Engineer: The target is a HAD family hydrolase from a Thermoprotei archaeon: MLFEYSRVYVFDIDGVLVDVRDKIRAVMEELGVYAKDPRDLDIKTRSKFWKLFLSEEYIIYDKPRQVGIDLLLDRIEKGHVAIVTGRPASLKRATLRELKDYGVPVSKISFFFRRREDFRKDYEVKFEIIKSLKNVLEVHDDSIEVLEYLARFLKNTKLYLHFDDSFTLFTNKSASLKEPRV

The starting nanobody, numbered sequentially along its chain, is: QVQLQESGGGLVQAGGSLTLSCAVSGLTLSDLAMGWFRQAPGKEREFVAAIIVILGLTYYTDSVKGRFTISRDNAKNTVFLQMNSLKPEDTAVYYCAAGVGYSLGSATEEELYDYWGQGTQVTVSS

Analyst: All structures and binding changes here are computed predictions, not measurements.

Engineer: How does the L112Y variant compare with the starting design in affinity?

Analyst: It is predicted to fall far short. The binder's L112, in CDR3, hydrogen-bonds through its backbone to the target's K92. With tyrosine, no reliable complex emerges. The larger ring may disturb the loop shape that presents this backbone.

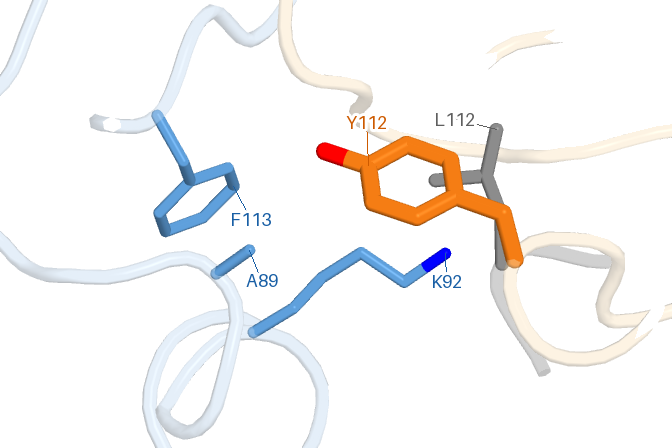
L112Y near target A89, K92 and F113, with the old side chain gray, the new one orange and target residues blue. The close-ups each come from a single predicted structure, whose polar contacts are dashed; the discussion ignores those that don't recur across predictions.

Engineer: State how G99W alters the interaction.

Analyst: The predicted interaction is greatly diminished. G99, also in CDR3, only grazes the target's K92, and the tryptophan variant finds no convincing placement. The loop may have no room for a side chain there.

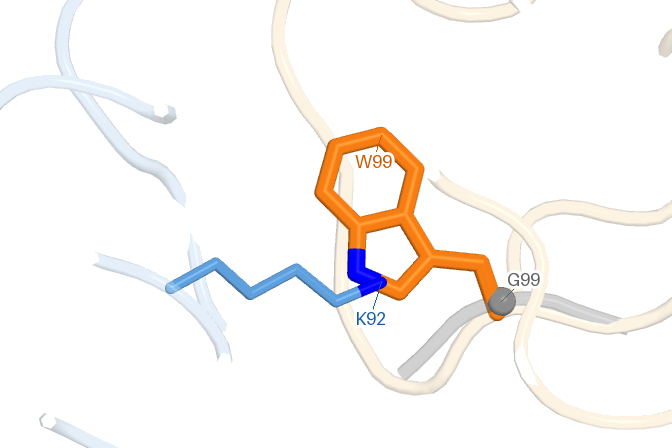
G99W laid onto the earlier design's pose, beside target K92.

Engineer: I need a binder at least as good as the incumbent. Does G99D clear that bar?

Analyst: No, it is predicted to miss by a wide margin. Aspartate could in principle pair with the target's nearby K92, yet the binding pose again becomes uncertain. Since small and bulky replacements both fare badly, glycine's compactness or backbone freedom probably matters.

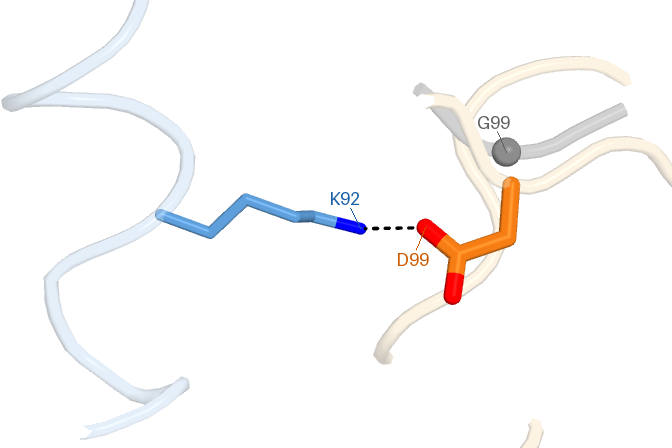
G99D beside target K92.

Engineer: Evaluate Y102E against the incumbent.

Analyst: It is expected to underperform badly. Y102 in CDR3 pairs its backbone with the target's strand at F111 and F113, and rests against F112. Glutamate yields no dependable pose. I infer that a flexible, charged side chain poorly replaces a ring on this hydrophobic surface.

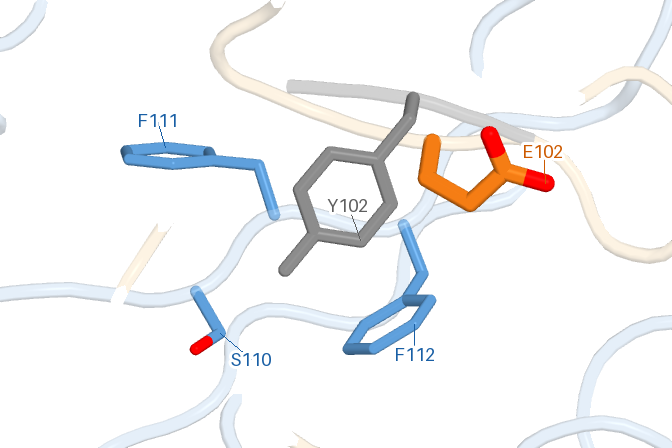
Y102E with target S110, F111 and F112.

Engineer: Claim: Y102F is a better binder than the incumbent. Agree or disagree?

Analyst: Disagree; it is predicted to bind worse, though the loss is milder than with glutamate. Phenylalanine keeps the backbone pairing with target F111 and F113 and the packing on F112. The hydroxyl seems to contribute, but these contacts don't show how.

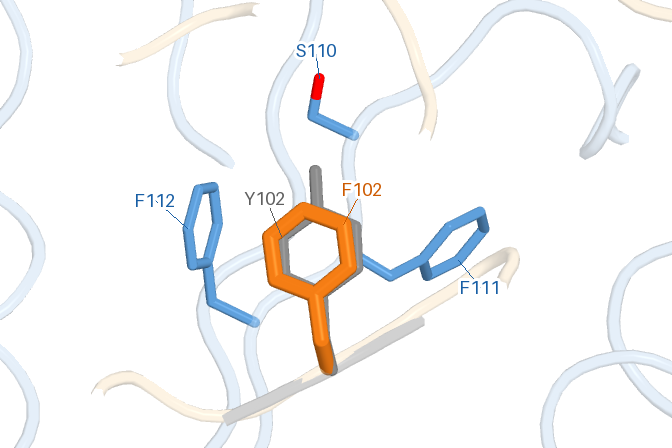
Y102F with target S110, F111 and F112.

Engineer: Would swapping the incumbent for D31Y improve our hit?

Analyst: Yes, a predicted improvement, and it becomes the incumbent. D31 in CDR1 hydrogen-bonds to target Y5, H80 and S110 and packs against K108 and I109. Tyrosine gives up those bonds but lies against H80, K108 and I109. The binder's I52 and I54 gain packing on target F112 and H80 respectively, while its E111 loses a salt bridge to target R116. Burying a charge costs hydration, so an uncharged residue may suit this spot better.

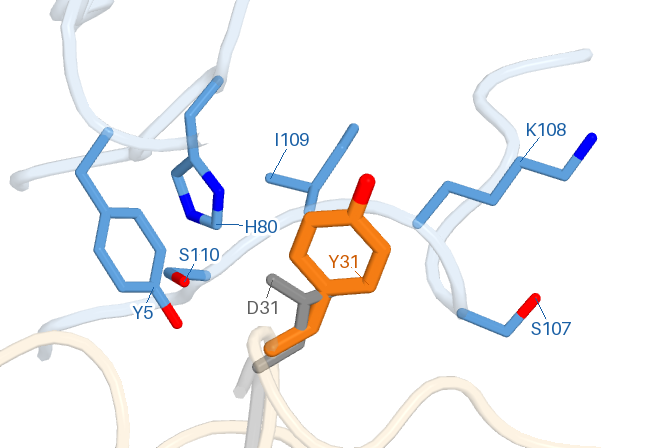
D31Y with target Y5, H80 and S107 through S110.

Engineer: With Y31 in place, how does I54W compare in affinity?

Analyst: It outperforms the incumbent in the prediction and is carried forward. I54 in CDR2 contacts target Y5, H80, S110, F112 and L133. Tryptophan keeps these except F112 and reaches V8, V81 and A82, so its broad ring probably fills a largely hydrophobic recess more fully. The binder's E111 regains its bridge to target R116, although binder I52 and L55 lose touch with target F112 and L133 respectively.

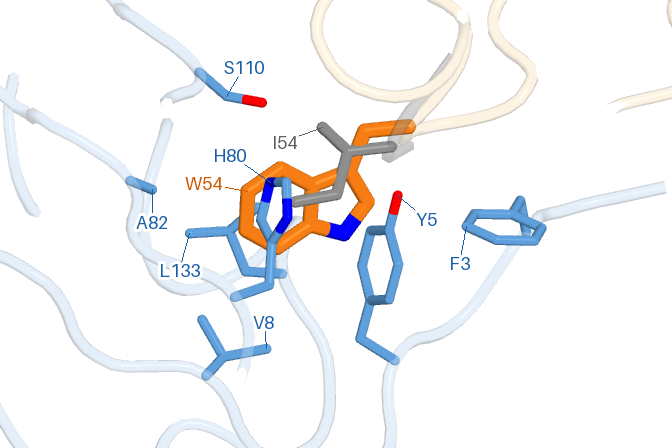
I54W with target F3, Y5, V8, H80, A82, S110 and L133.

Engineer: State how Y31V alters the interaction.

Analyst: The modelled interaction is enhanced, so V31 joins W54 in the incumbent. Y31 at this stage packs against target K108 and I109, whereas valine touches only I109. The binder's L55 also leaves target S132, and its Y102 loses a hydrogen bond that had formed to target S110. These losses don't explain the gain, but the position apparently needs no ring.

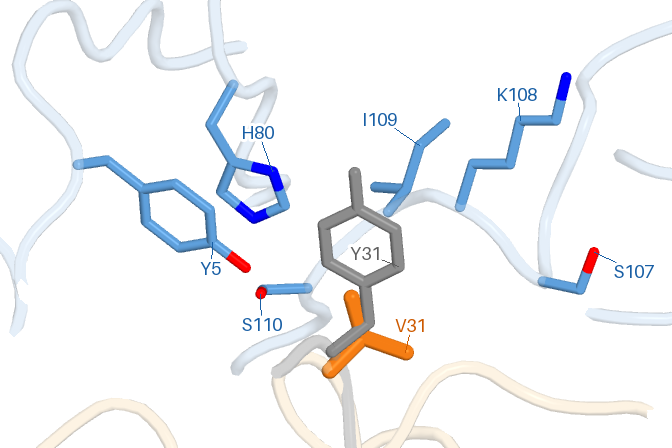
Y31V with target Y5, H80 and S107 through S110.

Engineer: Does W54Y at least match the incumbent?

Analyst: No, it is predicted to fall short. In the incumbent, W54 contacts target Y5, V8, H80, A82, S110, F112 and L133. Tyrosine keeps most of that but misses V8 and A82, suggesting that a single ring fills the recess less well.

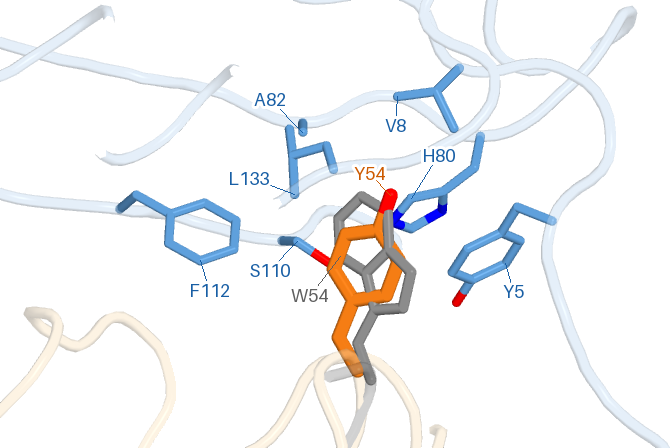
W54Y with target Y5, V8, H80, A82, S110, F112 and L133.

Engineer: Evaluate the effect of G101I.

Analyst: It is expected to do far worse than the incumbent. G101 in CDR3 brushes target K92, F111 and F113, right beside the backbone pairing made by the binder's Y102. Isoleucine leaves the complex without a trustworthy pose, perhaps because its branched side chain crowds that close approach.

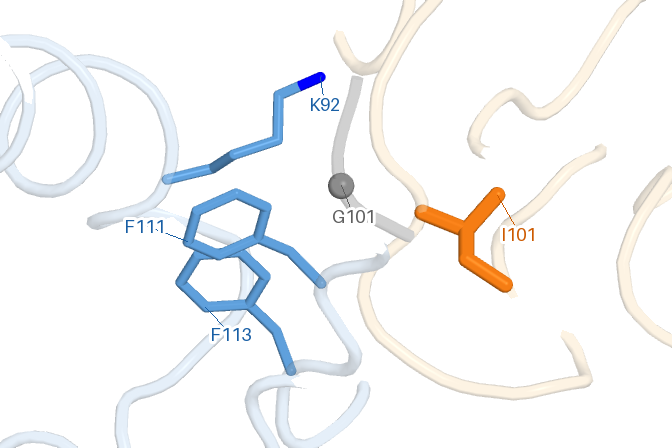
G101I laid onto the earlier design's pose, with target K92, F111 and F113.

Engineer: Claim: G101S binds better than the incumbent. Agree or disagree?

Analyst: Disagree; predicted binding is much worse. Serine packs against the residues glycine only skims, target K92, F111 and F113, and hydrogen-bonds to K92. But CDR1 shifts: the binder's S30 leaves target F3 and Y5 for the backbone of S107, its L29 meets target V106 and S107, and its V31 loses target I109. Even a small side chain seems to reseat the binder, outweighing the local gains.

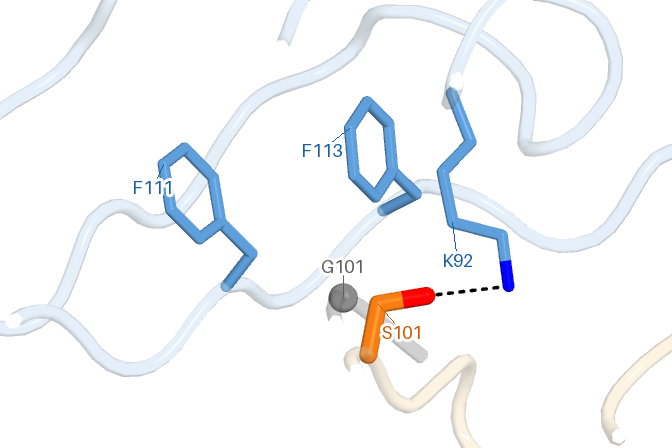
G101S with target K92, F111 and F113.

Engineer: Would swapping in L55I improve our hit?

Analyst: No, the prediction is a large setback. L55 in CDR2 leans on target F112, whereas isoleucine touches S132 instead. In CDR3, the binder's L104 and Y113 lose backbone hydrogen bonds to target R115 and R93 respectively. The isomers are similarly hydrophobic, so shape is the likely cause: isoleucine branches closer to the backbone.

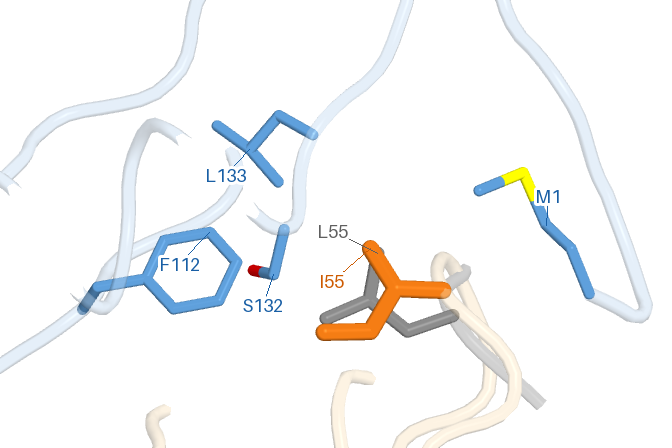
L55I with target M1, F112, S132 and L133.

Engineer: How does G101D compare with the incumbent in affinity?

Analyst: It is predicted to lag far behind. Glycine's light touch on target K92, F111 and F113 gives way to no credible pose. The chance to pair with that lysine doesn't compensate, which fits a shortage of space.

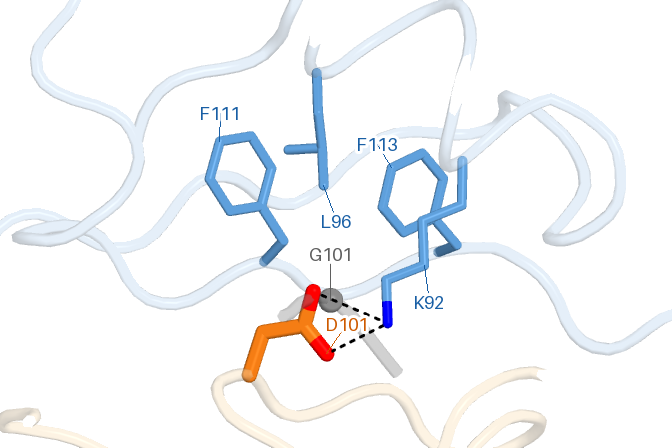
G101D with target K92, L96, F111 and F113.

Engineer: State how W54I, restoring the original residue alongside V31, alters the interaction.

Analyst: The computed interaction is diminished. Isoleucine holds target Y5, S110, F112 and L133 but loses V8, H80 and A82. The binder's V31, V53 and L55 pick up target K108, Y5 and S132 respectively, while its S30 loses target F3 and Y5 and its Y113 loses target R93. As with tyrosine, the smaller side chain seems to leave the recess underfilled.

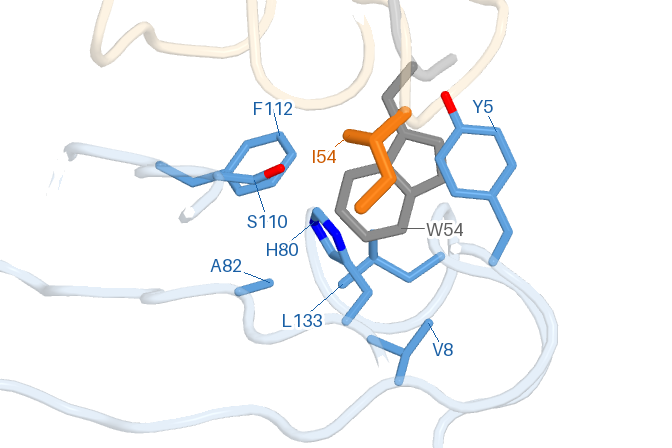
W54I with target Y5, V8, H80, A82, S110, F112 and L133.

Engineer: Is L55W at least as good as the incumbent?

Analyst: No, it is predicted to be much weaker. Tryptophan keeps leucine's contact with target F112 and adds H80 and L133, and the binder's V31 and Y102 gain target K108 and S110 respectively. However, the binder's W54 loses target A82 and S110, and its S30 loses the bond to target Y5. The neighboring tryptophans may compete for space, again pointing to leucine's shape as the better fit.

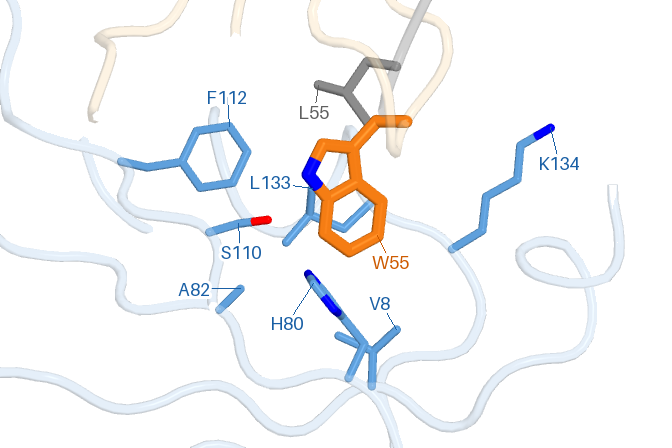
L55W with target V8, H80, A82, S110, F112, L133 and K134.

Engineer: Evaluate Y113F against the incumbent.

Analyst: It is expected to underperform. The binder's Y113 in CDR3 makes a backbone hydrogen bond to target R93. Phenylalanine loses it and only grazes target K92, though the binder's V31 gains target K108. Since the bond comes from the backbone, the hydroxyl probably acts indirectly, perhaps by steadying the loop.

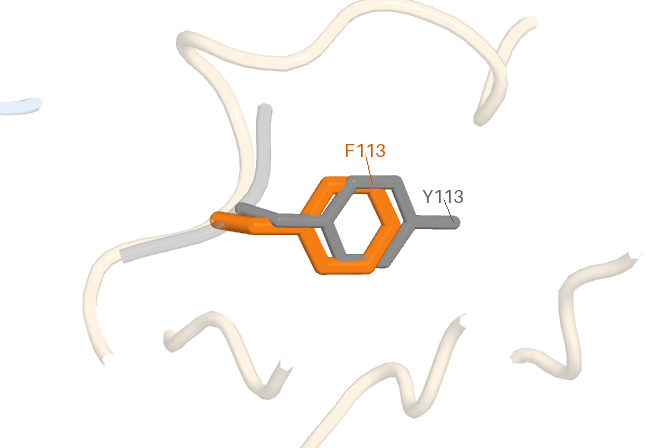
Y113F, with no target residue close enough to be drawn.

Engineer: Claim: G101L binds better than the incumbent. Agree or disagree?

Analyst: Disagree; it is predicted to bind far worse. Where glycine fits beside target K92, F111 and F113, leucine produces no reliable arrangement. Hydrophobic, polar and charged replacements all fare badly, suggesting that the problem is having a side chain at all.

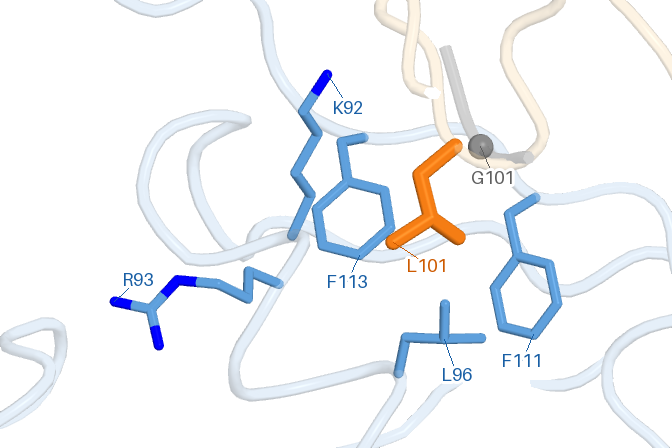
G101L with target K92, R93, L96, F111 and F113.

Engineer: Which design comes out best overall?

Analyst: The one carrying D31V and I54W, with a confidently modelled interface and predicted binding far better than the start: QVQLQESGGGLVQAGGSLTLSCAVSGLTLSVLAMGWFRQAPGKEREFVAAIIVWLGLTYYTDSVKGRFTISRDNAKNTVFLQMNSLKPEDTAVYYCAAGVGYSLGSATEEELYDYWGQGTQVTVSS

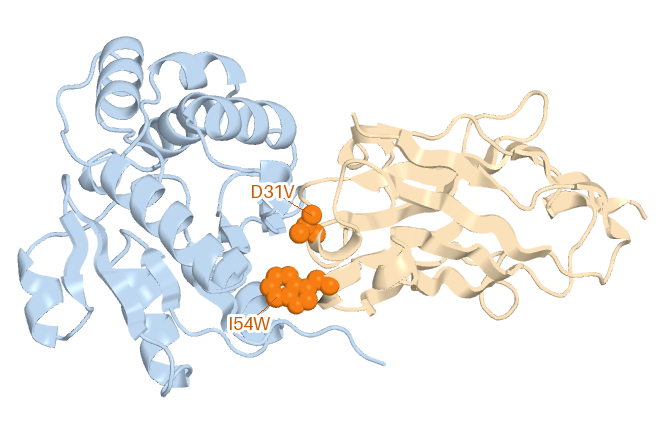
The whole final complex, with the target pale blue, the binder pale orange and the side chains that differ from the start as orange spheres.

Engineer: What does this target want from a binder?

Analyst: The predictions favor a CDR3 that lies close along the target's F111 to F113 strand, with tyrosine at binder position 102 and glycines at 99 and 101. They also favor keeping the binder's L112 and Y113, whose backbones bond to target K92 and R93. The binder's D114 forms salt bridges with that same pair, and its E109 and E111 with target R116, though these acidic positions remain untested.

In CDR2, they favor tryptophan at 54, reaching target V8 and A82, and leucine at 55 against target F112. In CDR1, small, hydrophobic valine at 31, beside target I109, does best of the residues tried.

They argue against side chains at binder positions 99 and 101, smaller residues at 54, extra bulk at 55 or 112, early branching at 55, an acid at 31 or 102, and removing the hydroxyl at 102 or 113. Added local contacts are a poor guide when they unsettle the rest of the modelled interface.